Designing a minibinder against a eukaryotic S1 motif domain-containing protein

Target sequence: MNTKNIVTPGQRLGFAQDYVAGPGTYVRGNLLYASVVGMKRVSKQTAEGETLVLTVSREKQQSAIPEVCSLITGKVIRITPKEAVVSIMVVDNSPCKEDFQGIIRQQDVRATERDKVKIHESFRPGDIIRAEVISLGDARSYYLSTAKNELGVIYAQSIEGAAMIPISWQEMQCTKTKAIELRKCAKPF

Starting binder: GSSSSESEEILEKLQEAAKNLEKLLKKLERMVSSGSGGEDFIEVLPAVNKAYFEIFKLAQEYAKS

Computed backbone of the complex, before any changes:
Amino acid sequence: MNTKNIVTPGQRLGFAQDYVAGPGTYVRGNLLYASVVGMKRVSKQTAEGETLVLTVSREKQQSAIPEVCSLITGKVIRITPKEAVVSIMVVDNSPCKEDFQGIIRQQDVRATERDKVKIHESFRPGDIIRAEVISLGDARSYYLSTAKNELGVIYAQSIEGAAMIPISWQEMQCTKTKAIELRKCAKPF
Amino acid sequence: GSSSSESEEILEKLQEAAKNLEKLLKKLERMVSSGSGGEDFIEVLPAVNKAYFEIFKLAQEYAKS
């Protein structure tokens, strides 16, 4: 049990500008407080939005386990011509405490021209990505999709080891050398 | 000077924002790997999201410049 997530009535939980008050919380001034004893939890207000809801419930918070339709943040750990393997770090708004992996298959990288997708032009080891769980896999493994425009690479380093910036849906530019590398970029809206 | 100077200014902002996102992601990764997902995680994850939004917004401006 993670005692840092157990809160008591009147305990400060965060800022109202960052979170919507959910069950078990209340706002006073610009701060959120717990109204009951329980486990604090952060979740999305909507599947598509960025708005976070803070809740406190008497039920113990379960470990963040990927489920179908979950939004994940993860790190690409290896690629093959047919797929990218992702270490899942975040499930929705909670850390993933277990060694869960995801697999992005060639057909799940983008919505159009799926047969022309090349994995090595979409992802590289070390990339940080956002993806959606589309089905269960083997134990501790899940199938992921970046087919939605808002999903894909959110951070990557160039071959030179410098951060890159997205310049289109499929191109990133090295901040050091200005060289272009191909990635399936996330478009956050 | 007009468009060239504007493009360089936006690119510099993008470089700073990318470094900031990198720092936040490294912090996030350490917190996940160490199993410590408490109050610090609740603050870091929204910061990562905000940093990425800023980068993409600046990238759109850069593309127009």

All structures and binding outcomes described here were predicted by computation, not measured.

Design 1 made the substitutions L21T/F41G/F53W in the starting binder and was predicted to diminish binding greatly. The binder's Leu21 had rested against target Tyr155, its Phe41 against target Val90, Ser94 and Pro95, and its Phe53 against target Pro188. The variant could not be placed reliably on the target. Losing the Phe41 ring was a plausible cause, though any of the substitutions could have contributed. The starting binder remained the running best.

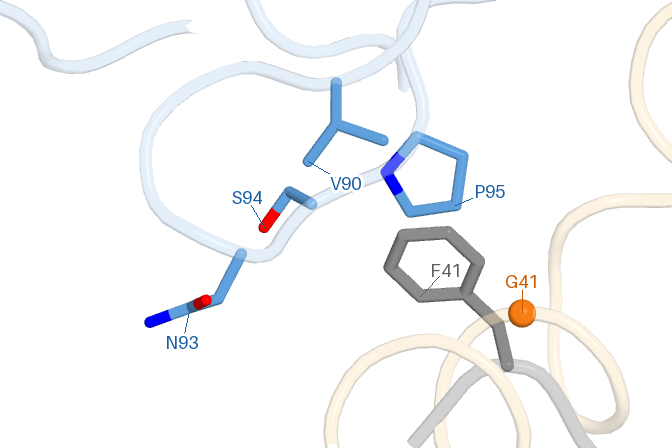
F41G is shown with target Val90, Asn93, Ser94 and Pro95, with the old side chain gray, the new one orange and target residues blue. These views use one predicted model apiece and draw its polar contacts as dashes; the text follows the consensus of the predictions, so the two can differ.

Design 2 carried F41V alone, and it too was predicted to diminish binding greatly. Valine still touched target Val90 and Pro95 but no longer reached Ser94. Elsewhere, binder Leu45 lost contact with Val90, and binder Asn49 lost its hydrogen bond to target Arg130. Being hydrophobic was apparently not enough here: the broad phenyl ring probably helped seat this end of the second helix.

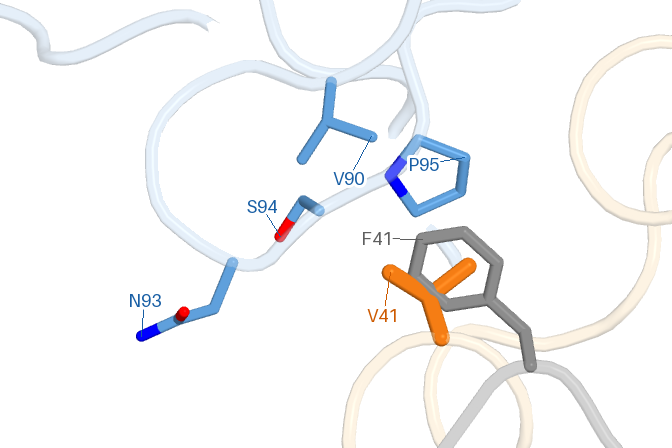
F41V is shown with target Val90, Asn93, Ser94 and Pro95.

In design 3, E29R was predicted to diminish binding sharply. Glu29, on the binder's first helix, had formed a salt bridge with target Lys75. Arginine put a positive charge beside that lysine, so an attraction was likely replaced by a repulsion.

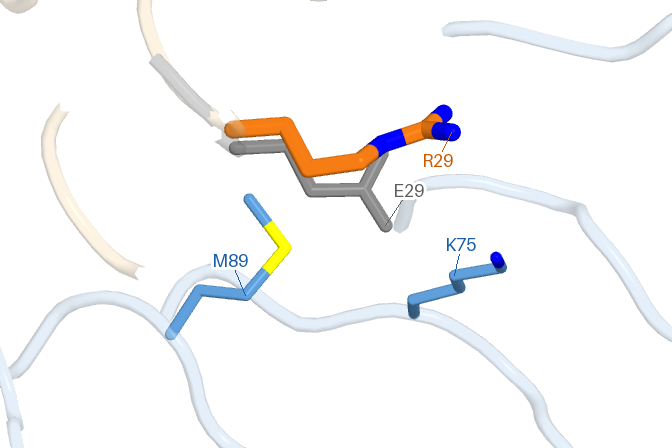
E29R is shown with target Lys75 and Met89.

Design 4 introduced V32A, which was predicted to diminish binding. Like the valine before it, Ala32 touched target Met89, but binder Leu28, a helical turn away, lost its own contact with that methionine. The smaller side chain probably left this hydrophobic cluster less well filled.

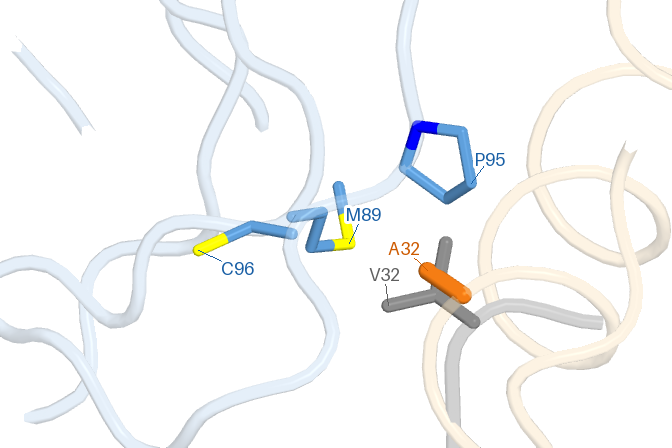
V32A is shown with target Met89, Pro95 and Cys96.

For design 5, L11H/E22P/F56E was predicted to diminish binding greatly. In the running best, Leu11 lay against target Lys178, Glu22 hydrogen-bonded to target Tyr155 and Gln157, and Phe56 covered target Lys187, Pro188 and Phe189. No dependable bound arrangement emerged for the variant. Proline can disrupt a helix and glutamate suits a largely nonpolar patch poorly, but the effects could not be separated.

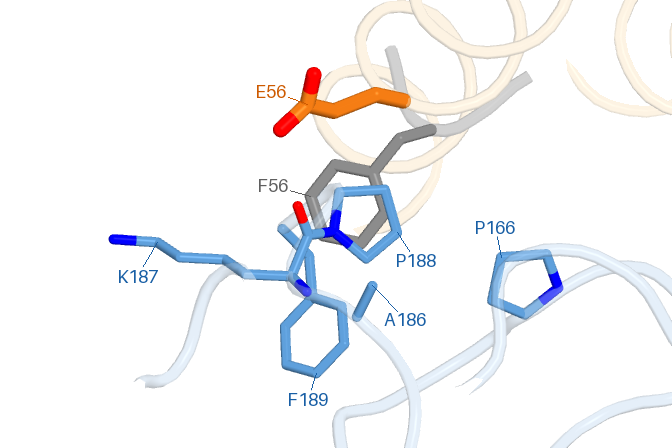
F56E is shown with target Pro166, Ala186, Lys187, Pro188 and Phe189.

Design 6 combined E29Q/G38Y/F56D and was predicted to diminish binding. Binder Gln29 stayed against target Lys75 but, being neutral, could not form the salt bridge. Asp56 touched only target Pro188, giving up Lys187 and Phe189. In the binder's loop, Tyr38 reached target Pro95 and Lys97, where glycine had made no lasting contact. The losses on the helices may have outweighed that gain.

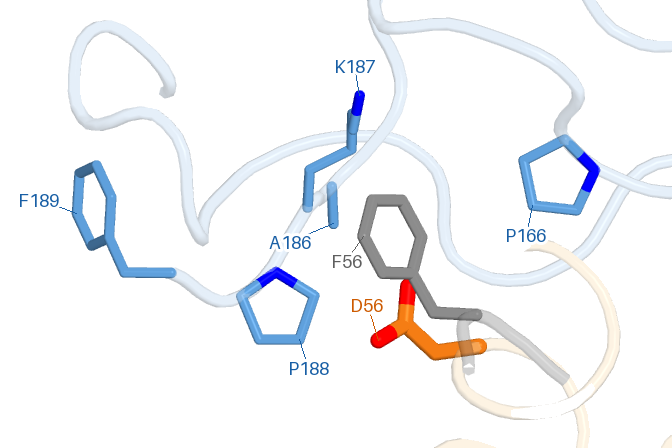
F56D is shown with target Pro166, Ala186, Lys187, Pro188 and Phe189.

With G37S/L45Q/A47K, design 7 was predicted to diminish binding. Binder Leu45 had leaned on target Val90 and Asn93, whereas glutamine only grazed those residues and Asp92. Ser37 lost the faint touch that glycine had made with target Pro95, and position 47 stayed clear of the target. Binder Leu28 also slipped off target Met89. Looser packing around this region was a possible explanation, though no single substitution could be blamed.

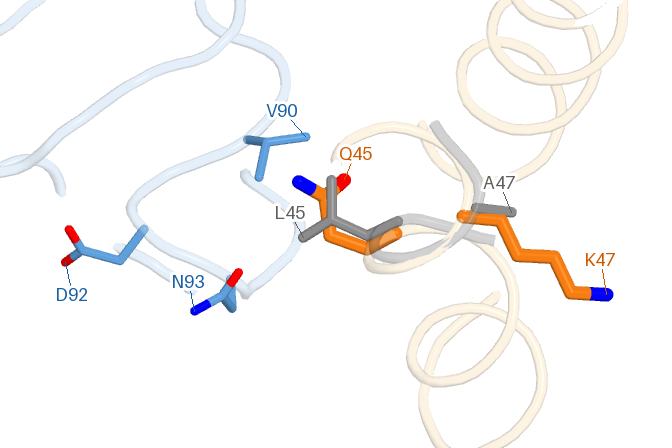
L45Q and A47K are shown with target Val90, Asp92 and Asn93.

Design 8 made the substitution L14A and was predicted to boost binding greatly. Alanine, on the first helix, kept the contact that leucine had made with target Ile165. On the second helix, Ile55 now reached Ile165 too, while Tyr52 gained contact with target Pro166 and a hydrogen bond to the backbone of target Val153. Binder Gln15 lost its hydrogen bond to the backbone of target Thr175. The leucine had probably been too bulky, and trimming it may have let the second helix settle closer. This design became the running best, and L14A was carried forward.

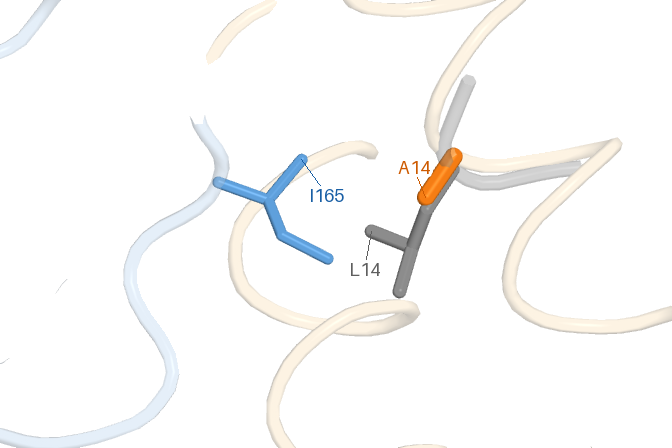
L14A is shown with target Ile165.

Design 9 added A14P/E22D/Y52W, a combination predicted to diminish binding severely. Binder Pro14 still touched target Ile165, although proline may have distorted the helix. The shorter Asp22 kept the hydrogen bond to target Tyr155 but not the one to Gln157. Trp52, lacking tyrosine's hydroxyl, lost the hydrogen bonds to the backbone of target Val153 and Ala186, along with the Pro166 contact. Binder Lys57 also left target Phe189. Each substitution had a possible cost, and none was isolated.

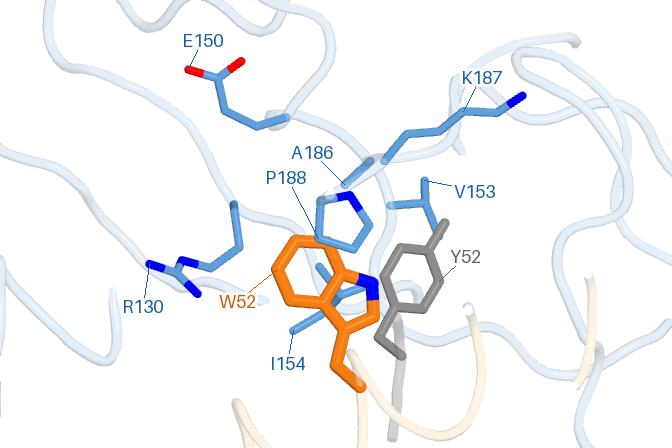
Y52W is shown with target Arg130, Glu150, Val153, Ile154, Ala186, Lys187 and Pro188.

In design 10, E8D/Y52V/Q60I was predicted to leave binding about the same. Binder Val52 retained only the contact with target Ile154, and binder Phe53 and Ile55 lost contacts as well. On the other hand, Asp8 formed a salt bridge with target Lys178, Ile60 met target Phe189, and binder Tyr62 reached target Ile165. Gains may have balanced losses, or the tyrosine's hydrogen bonds may have mattered little. Design 8 remained the running best.

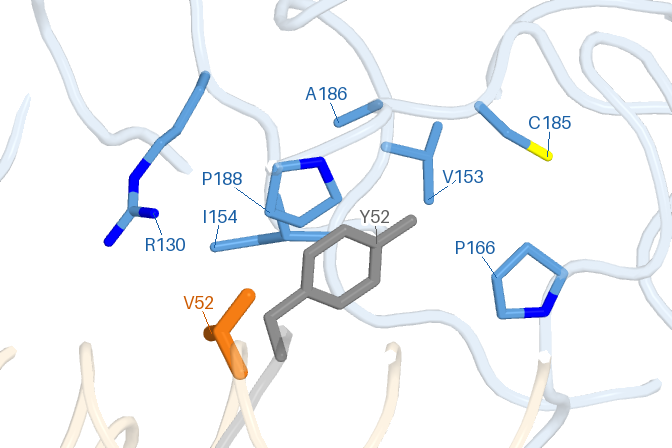
Y52V is shown with target Arg130, Val153, Ile154, Pro166, Cys185, Ala186 and Pro188.

Design 11 carried Y52L alone, with essentially no change in predicted binding. Leucine nestled against target Ile154 and Phe189 without tyrosine's hydrogen bonds to the target backbone. Binder Tyr62 gained target Ile165, while Phe53 and Lys57 lost their contacts with target Pro188 and Phe189, respectively. This suggested that the hydrogen bonds were dispensable when a nonpolar side chain occupied the site. The substitution was not kept.

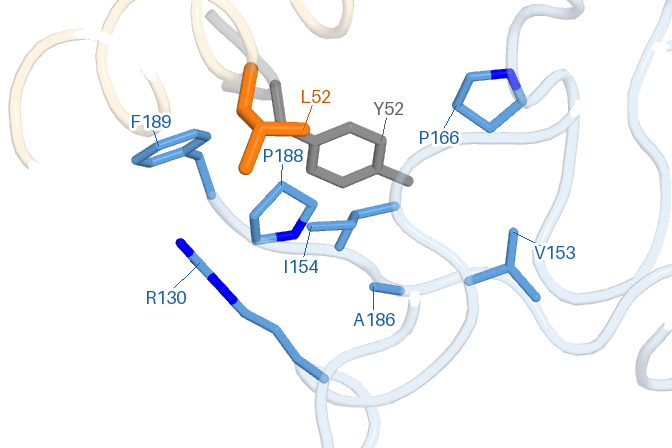
Y52L is shown with target Arg130, Val153, Ile154, Pro166, Ala186, Pro188 and Phe189.

Y52K, in design 12, was predicted to diminish binding. Lysine still touched target Ile154 but brought its positive charge close to target Arg130. Binder Phe53 and Phe56 lost contact with target Pro188 and Pro166, respectively, and the backbone of binder Gly35 lost a hydrogen bond to target Lys97. Since leucine had been tolerated, the charge was a likelier cause than the missing ring.

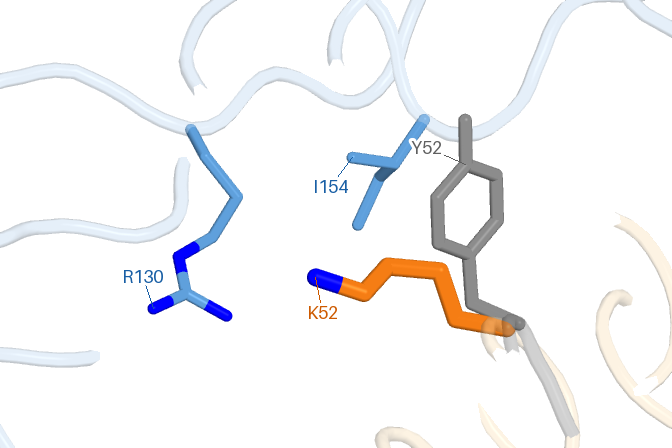
Y52K is shown with target Arg130 and Ile154, with the old binder laid onto the new pose.

Design 13 combined I42K/L45N/I55V and was predicted to boost binding. Binder position 42 made no lasting target contact before or after, and Asn45 only brushed target Val90, Asp92 and Asn93. Val55 kept the contact with target Ile165, and binder Ala63 newly reached target Ile167, while Tyr52 lost its hydrogen bond to target Val153. Less bulk beside Ile165 may again have helped, but the contacts did not clearly explain the gain. The result also cautioned against blaming design 7 on the loss of Leu45 alone. This became the running best, with all three substitutions carried forward.

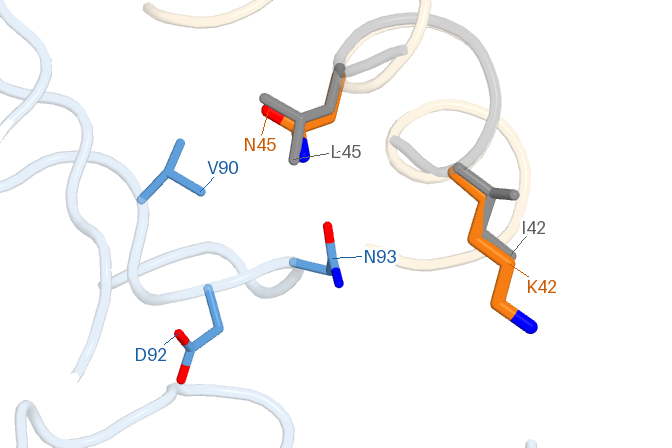
L45N and I42K are shown with target Val90, Asp92 and Asn93.

Design 14 introduced L11I/L28N/V55L and was predicted to diminish binding greatly. In the running best, Leu11 lay against target Thr175 and Lys178, Leu28 against target Val90, and Val55 against target Ile165. The variant had no trustworthy placement, so its contacts could not be read. A polar asparagine in the hydrophobic cluster or renewed crowding at Ile165 could have been responsible, as could the altered branching at position 11.

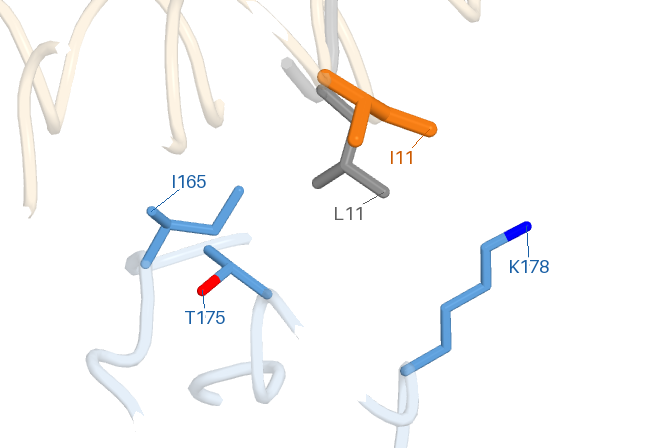
L11I is shown with target Ile165, Thr175 and Lys178, with the variant laid onto the earlier design's pose.

For design 15, F56W was predicted to leave binding roughly unchanged. Tryptophan kept the contacts with target Lys187 and Pro188 but not those with Pro166 and Phe189, and binder Phe53 and Lys57 also came away from Phe189. The site seemed to accept a larger aromatic ring without benefiting from it, and the substitution was not kept.

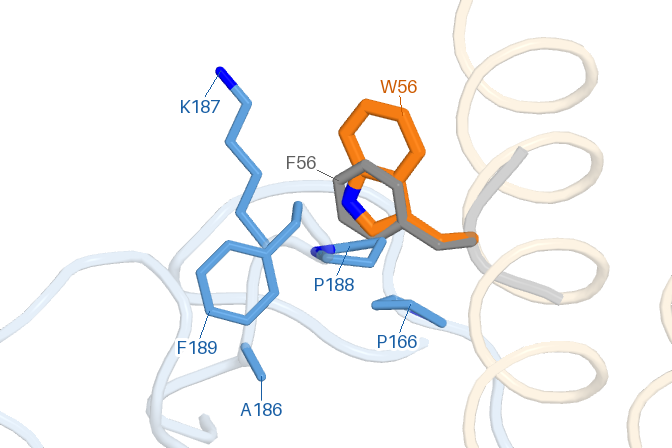
F56W is shown with target Pro166, Ala186, Lys187, Pro188 and Phe189.

The best design overall was design 13, which carried L14A/I42K/L45N/I55V. It was predicted to bind far better than the starting binder, with a confidently modelled interface.

Final binder: GSSSSESEEILEKAQEAAKNLEKLLKKLERMVSSGSGGEDFKEVNPAVNKAYFEVFKLAQEYAKS

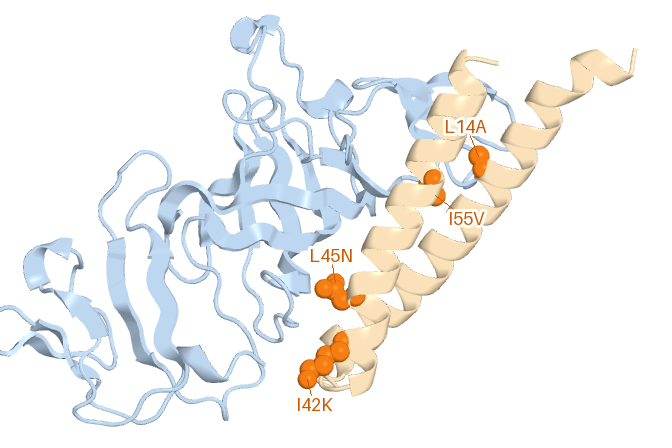
The whole final complex is shown with the target pale blue, the binder pale orange and side chains that differ from the start as orange spheres.

On the binder's first helix, the predictions favored a small residue at position 14 against target Ile165, an acidic residue at 29 facing target Lys75, and valine over alanine at 32 against target Met89. Binder Leu11, Leu21, Glu22, Leu25 and Leu28 also carried the modelled interface, with Leu21, Glu22 and Leu25 gathered around target Tyr155, but none was tested alone.

On the second helix, the predictions favored phenylalanine at 41 over target Val90 and Pro95, tyrosine or leucine at 52 against target Ile154, and an aromatic ring at 56 over target Lys187 and Pro188. Valine at 55 and asparagine at 45 were supported only as part of a combination. The predictions argued against shrinking binder position 41 or 32, crowding target Ile165, and placing positive charges beside target Lys75 or Arg130. Helical prolines and acidic residues at binder position 56 also looked best avoided, although they appeared only alongside other substitutions.